Engineer: The target is an FHA domain-containing protein from Microbacteriaceae, possibly just one domain of it, and the binder is a nanobody.

Target sequence: MRLPPAPVSYAIRIGSGDDIPLDVPVLLGRRPTVRGLDSGVAPRLLPVPSPTQEVSGTHLRIEQSGDAAVVTDLRSTNGTVVLRPGAQAVQLRPGESAVVLAGTVVEIGDGNIIEIIAAPIGDRREEGPE

Starting nanobody: QVQLQESGGGLVQPGGSLRLSCAASGSTSNIYRMGWYRQDPGKGRELVALILSSSTTQYAGSVKGRFTISRDNAKNTVYLEMSSLKPEDTAVYYCNARSWSRRQGKRSFWGQGTQVTVSS

Predicted structure:
Amino acid sequence: MRLPPAPVSYAIRIGSGDDIPLDVPVLLGRRPTVRGLDSGVAPRLLPVPSPTQEVSGTHLRIEQSGDAAVVTDLRSTNGTVVLRPGAQAVQLRPGESAVVLAGTVVEIGDGNIIEIIAAPIGDRREEGPE
Amino acid sequence: QVQLQESGGGLVQPGGSLRLSCAASGSTSNIYRMGWYRQDPGKGRELVALILSSSTTQYAGSVKGRFTISRDNAKNTVYLEMSSLKPEDTAVYYCNARSWSRRQGKRSFWGQGTQVTVSS
């Protein structure tokens, strides 16, 4: 059974690029690949430049789970650093997942910064879970 | 601005031990990781050990089991305890701190280096 698509309430922006919705999970890395997924929803593979190879091949996953954006370090060699609004930066442990909010930035090496963005919701009539 | 002051290097015989210290001063609140790198003559710097603000540690394979990185939060000081030293550990050891804040962006700070020489 395929999960119903969640309302798109989070997106990411890589550098100065366009907003990319988290309607499906995204995998970021120097050469990201899918590992053993058998769901009906394929992740979006987002390669990033890594001239000094600080970015792992498949470095992190970003996905929306309900009302939360979740960043998971996929046991990267050089780490995933998360900077939430108003908080100090934290490097995730290898394999760690962290819930993040809009305005969070994530850095993974070679100057690659990913911003977590909330989509505007102008309608008071909810988009939340059932 | 972060300033790093290393100490503890020196000459030691193979099998010996040394403890390096790195005292951090200045604007240290945004430091999310500190570590030690070393540089052989004619080569680039290589990571030896790092410690995250969560206290998680990581080591280069060549030093696992012989070196221990630790932190004294009250003194803003990171240590590298080196044991079972080998001639191959001879290098200049550099302390490194990495910070990231929205106002100042990502910054990397280095100490001046301390020489470790392992020879009979």

Where is the site?

Analyst: It spans target strand residues, including V81, L83, V105, E107 and I113, and loop residues, including E54, N78 and the stretch from Q88 to P94. Numbering is sequential along each chain, not an antibody scheme. All structures and binding effects here are computed, not measured.

Engineer: The first step is Y32->F in CDR1, where the tyrosine rests against target V81, A89 and Q91. How would you categorise it?

Analyst: Predicted to be affinity-reducing. The variant has no reliable modelled placement. Only the hydroxyl is removed, so it may matter, although the tyrosine's contacts don't show why.

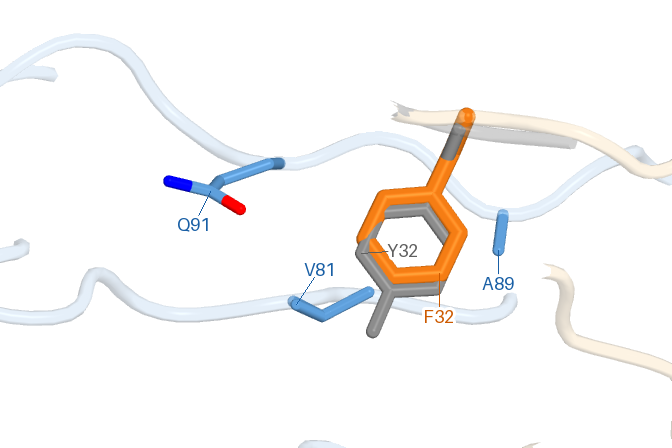
Y32->F overlaid on the earlier pose near target V81, A89 and Q91, with the old side chain gray, the new one orange and target residues blue. In every panel, a dashed line is a polar contact in that particular model; the description keeps to bonds found in a majority of the models.

Engineer: S29 in CDR1 makes a backbone hydrogen bond to target Q88. Is S29->N likely to strengthen binding?

Analyst: No, it is predicted to be neutral, so serine stays. Asparagine keeps the bond, which plausibly depends little on the side chain.

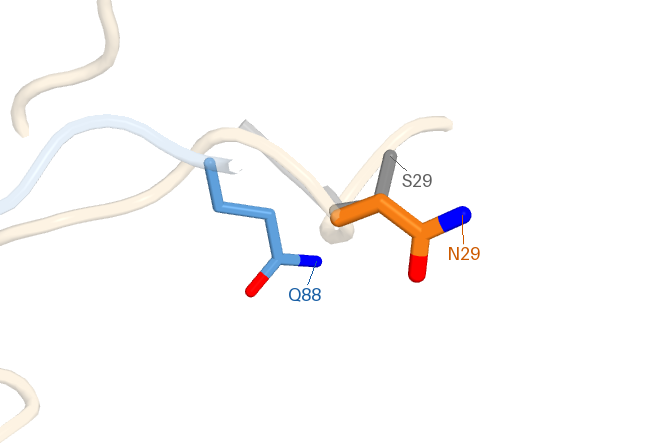
S29->N beside target Q88.

Engineer: R102 in CDR3 lies against target L83 and hydrogen-bonds to the backbone of L83 and G103. What would you expect from R102->K?

Analyst: Expect weaker binding, likely. No dependable pose emerges. Lysine keeps the charge, but probably cannot match the reach and multiple hydrogen-bond donors of arginine.

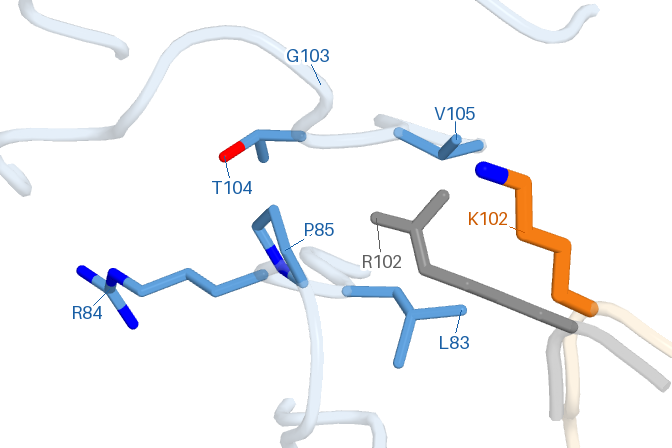
R102->K near target L83, G103 and V105.

Engineer: S54 in CDR2 only grazes target R93. If S54->D were the only difference from the running best, would binding remain the same?

Analyst: No, it is predicted to increase, and this becomes the running best. Aspartate forms a salt bridge with R93, apparently turning a marginal contact into a useful charge pair.

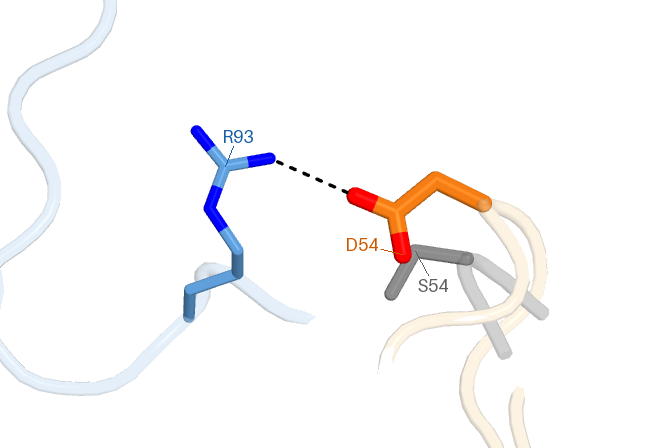
S54->D beside target R93.

Engineer: W100 in CDR3 covers target V81, L83, A89, V105, V106, E107 and I113. Which category fits W100->F?

Analyst: Affinity-enhancing in the prediction, so it is carried forward with D54. Phenylalanine keeps those contacts except V106. Binder K106 gains a salt bridge with target E54, while binder R102 loses its bond to the L83 backbone. The smaller ring may suit this largely hydrophobic patch and let the loop settle differently.

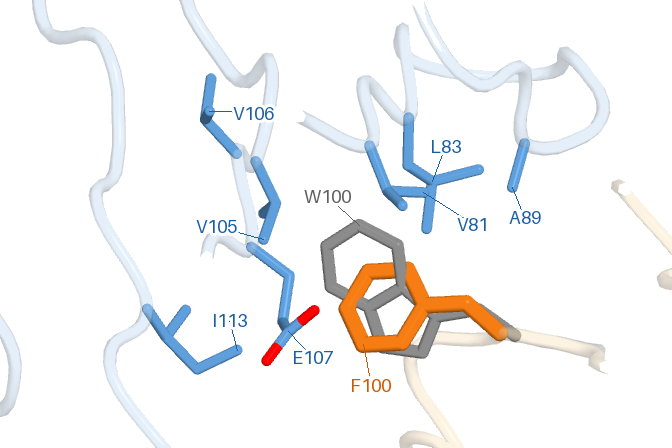
W100->F against target V81, L83, A89, V105, V106, E107 and I113.

Engineer: R33 in CDR1 just brushes target N78 and Q91. Is R33->T likely to strengthen binding?

Analyst: No, it probably weakens it greatly. The model finds no convincing binding arrangement. Such light contacts don't explain the loss; arginine may support the nanobody's own loops.

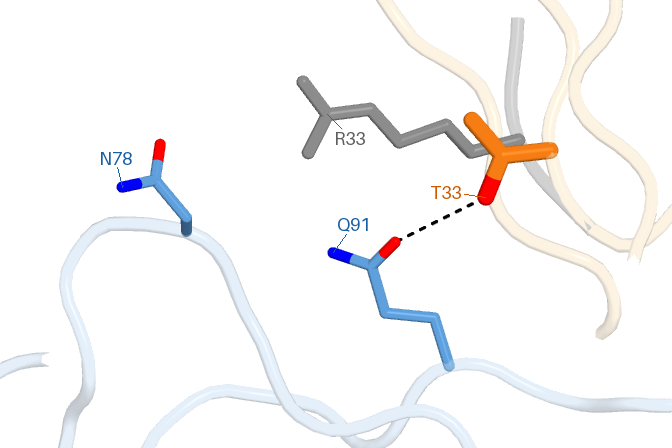
R33->T near target N78 and Q91.

Engineer: S108 in CDR3 has no lasting contact with the target. What should I expect from S108->D?

Analyst: Expect roughly unchanged binding, and the running best stands. Aspartate also stays clear of the target, so its charge presumably has no partner there.

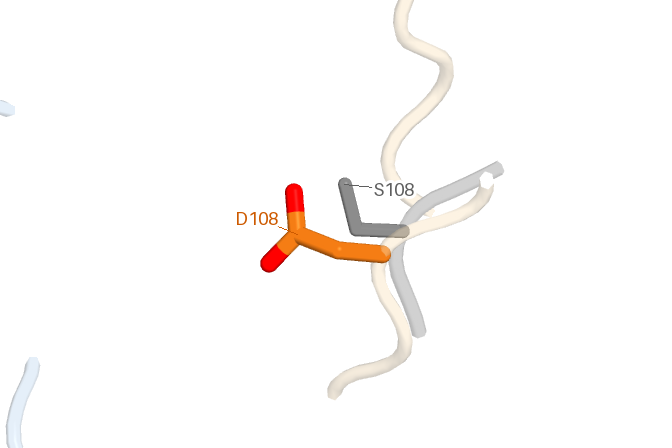
S108->D, with no target residue close enough to draw.

Engineer: Back to binder R33, at the fringe of target N78 and Q91. With R33->E alone, would binding remain the same?

Analyst: No, it is predicted to fall sharply, again without a trustworthy pose. Both a neutral and an acidic replacement fare badly, suggesting that losing arginine's charge or shape is the problem.

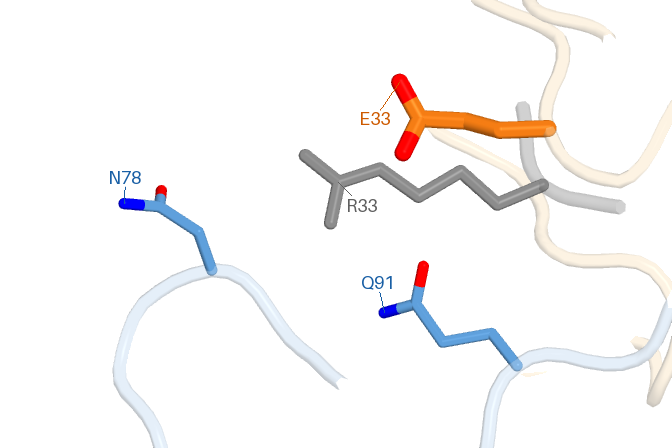
R33->E near target N78 and Q91.

Engineer: In the running best, T56 in CDR2 leans on target R93. How would you categorise T56->Y?

Analyst: Predicted to be affinity-enhancing, and it joins D54 and F100 in the running best. Tyrosine keeps the R93 contact and reaches target P94. Aromatic rings sit well against arginine and proline, so the broader packing is a likely reason.

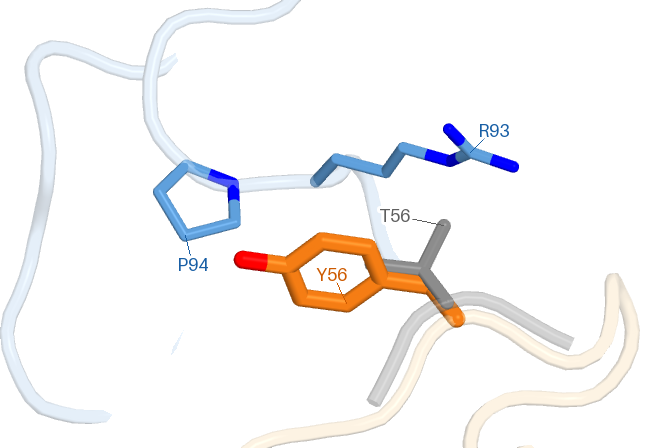
T56->Y beside target R93 and P94.

Engineer: Binder R102 still hydrogen-bonds to the backbone of target G103. Is R102->G likely to strengthen binding?

Analyst: No, predicted binding is far weaker. The bond disappears, leaving only faint contact with target L83 and I113. Glycine may also loosen CDR3. Together with the lysine result, this points to a need for arginine's guanidinium group.

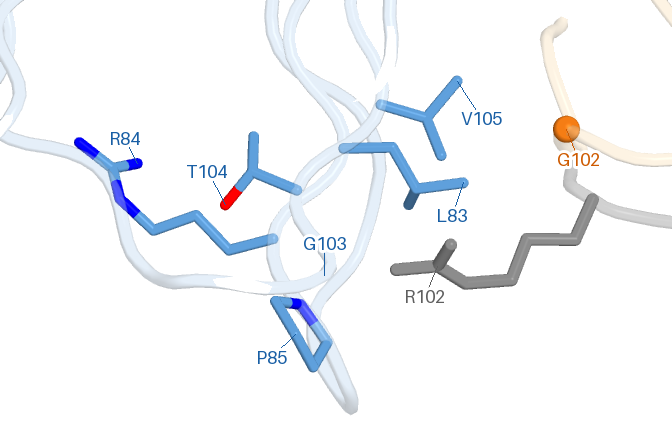
R102->G near target L83, G103 and V105.

Engineer: L52 in CDR2 sits against target Q91. What would you expect from L52->S?

Analyst: Expect much weaker binding, likely. Serine holds no stable contact with the target. It is probably too small and polar to fill the space along the Q91 side chain.

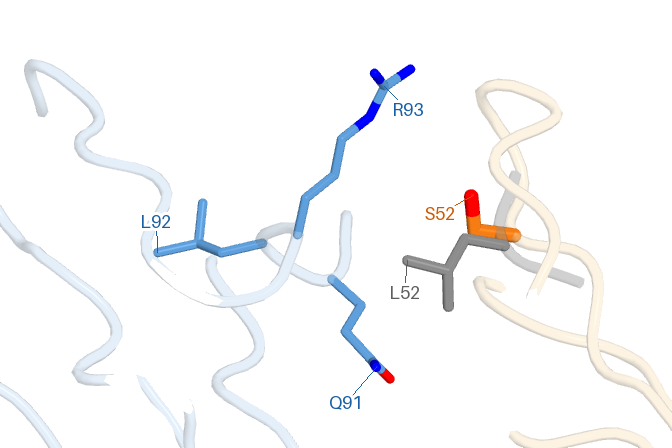
L52->S near target Q91, L92 and R93.

Engineer: If that same leucine against target Q91 took the replacement L52->F instead, would binding remain the same?

Analyst: No, the prediction is a large decrease. Phenylalanine still touches Q91, but the backbone hydrogen bond to target Q88 moves from binder S29 to I31. That suggests the bulkier ring shifts the fit, and that leucine's size and shape matter as well as its hydrophobicity.

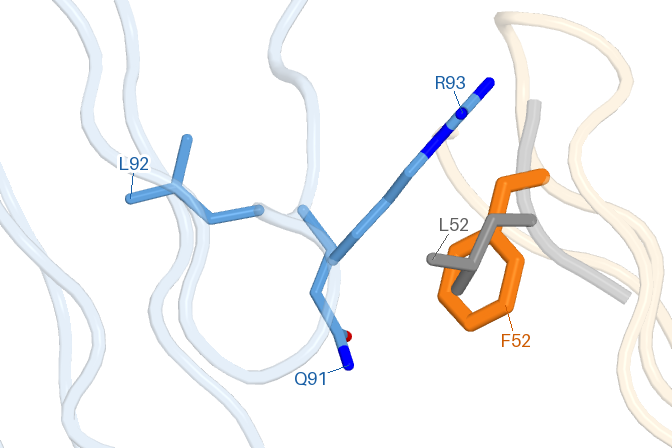
L52->F near target Q91, L92 and R93.

Engineer: S53 in CDR2 makes only glancing contact with target A89 and V90. Which category fits S53->D?

Analyst: Strongly affinity-reducing, by prediction. The variant cannot be placed with any certainty. Unlike at position 54, aspartate here would face nonpolar side chains and backbone, where burying a charge is probably costly.

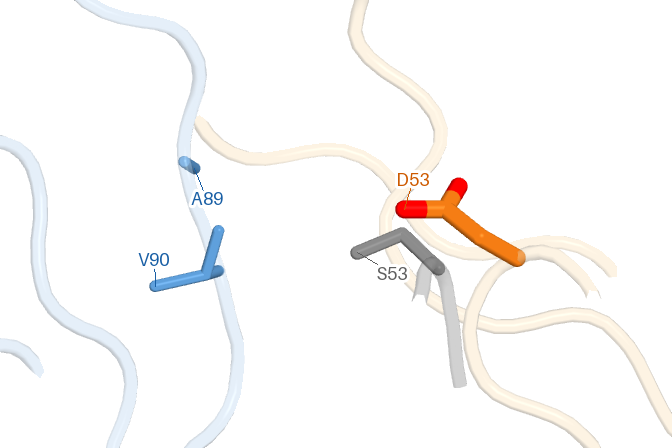
S53->D overlaid on the earlier pose near target A89 and V90.

Engineer: Binder F100 nestles among target V81, L83, A89, V105, E107 and I113. Is F100->R likely to strengthen binding?

Analyst: No, it probably weakens it severely, and no credible pose results. Although E107 could offer an opposite charge, the patch is mostly hydrophobic and likely suits a flat ring far better than a charged chain.

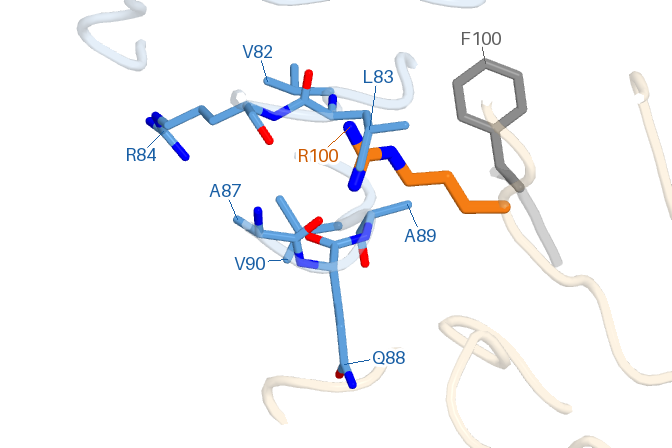
F100->R overlaid on the earlier pose near target V82, L83, R84 and A89.

Engineer: Binder D54 has its salt bridge with target R93. What should I expect from D54->I?

Analyst: Expect a large drop in binding. Isoleucine still lies against R93, and binder R102 regains contact with target L83, but the salt bridge is gone. As with the original serine, mere contact seems a poor substitute for the charge pair.

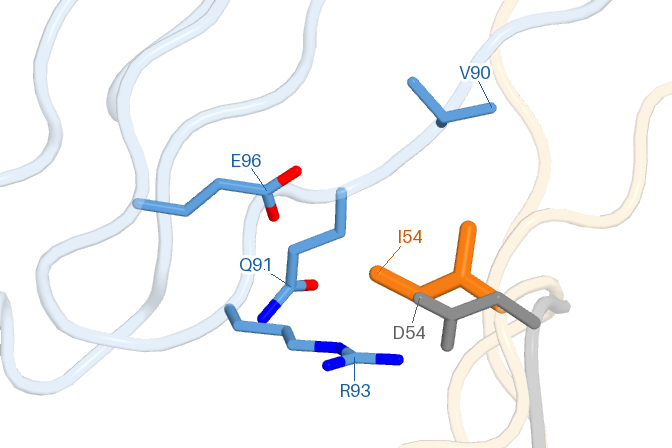
D54->I near target V90, Q91, R93 and E96.

Engineer: Return to binder F100, on the patch around target V81, L83 and V105. With F100->I as the only difference, would binding remain the same?

Analyst: No, it is predicted to decrease greatly. Isoleucine retains only the contact with target E107. Hydrophobicity alone appears insufficient: tryptophan and phenylalanine span the patch, whereas this short, branched chain does not.

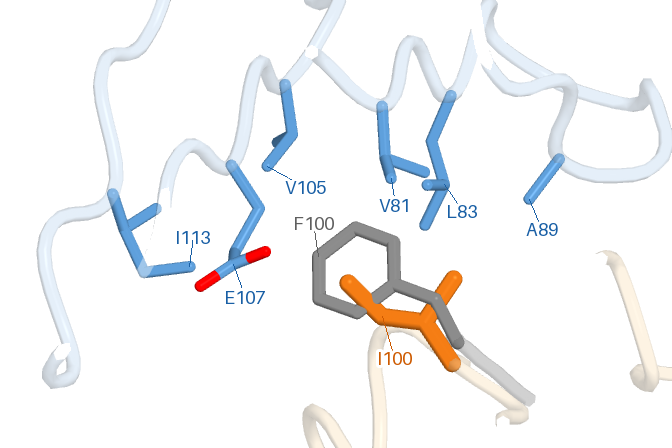
F100->I near target V81, L83, A89, V105, E107 and I113.

Engineer: This step repeats R33->T, now with Y56 present. The arginine still only skims target N78 and Q91. How would you categorise it?

Analyst: Predicted to be strongly affinity-reducing, once more without a reliable placement. The added tyrosine does not make R33 dispensable, and the contacts still leave its role unexplained.

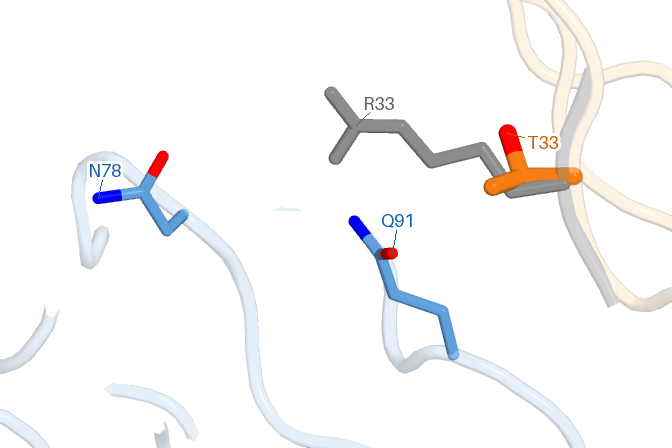
R33->T overlaid on the earlier pose near target N78 and Q91.

Engineer: Which design is best overall?

Analyst: The one carrying S54->D, W100->F and T56->Y. It is predicted to bind far better than the start, and its interface is modelled with confidence.

Final nanobody: QVQLQESGGGLVQPGGSLRLSCAASGSTSNIYRMGWYRQDPGKGRELVALILSDSYTQYAGSVKGRFTISRDNAKNTVYLEMSSLKPEDTAVYYCNARSFSRRQGKRSFWGQGTQVTVSS

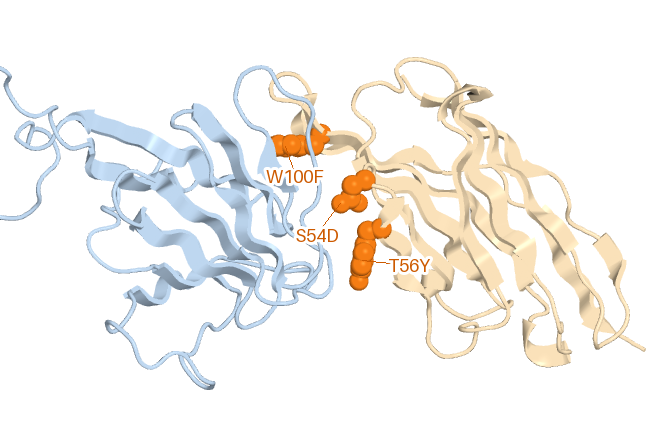
The whole final complex, with the target pale blue, the binder pale orange and the side chains that differ from the start as orange spheres.

Engineer: So what does this target want from a binder?

Analyst: The predictions favor an aromatic ring at binder position 100, phenylalanine over tryptophan, on the patch around target V81, L83, V105 and I113. At target R93 and P94, they favor aspartate at 54 for the salt bridge and tyrosine at 56 for packing. They also favor keeping binder Y32 and L52 against target Q91, R102 bonded to the target G103 backbone, and R33 despite its slight contact. Binder K106 pairs with target E54 and E107, though no step tests it, while positions 29 and 108 tolerate the replacements tried.

They argue against a charged or short branched side chain at 100, a hydrophobic one in place of D54, an acid at 53, shrinking or enlarging L52, dropping the hydroxyl of Y32, and giving up arginine at 33 or 102.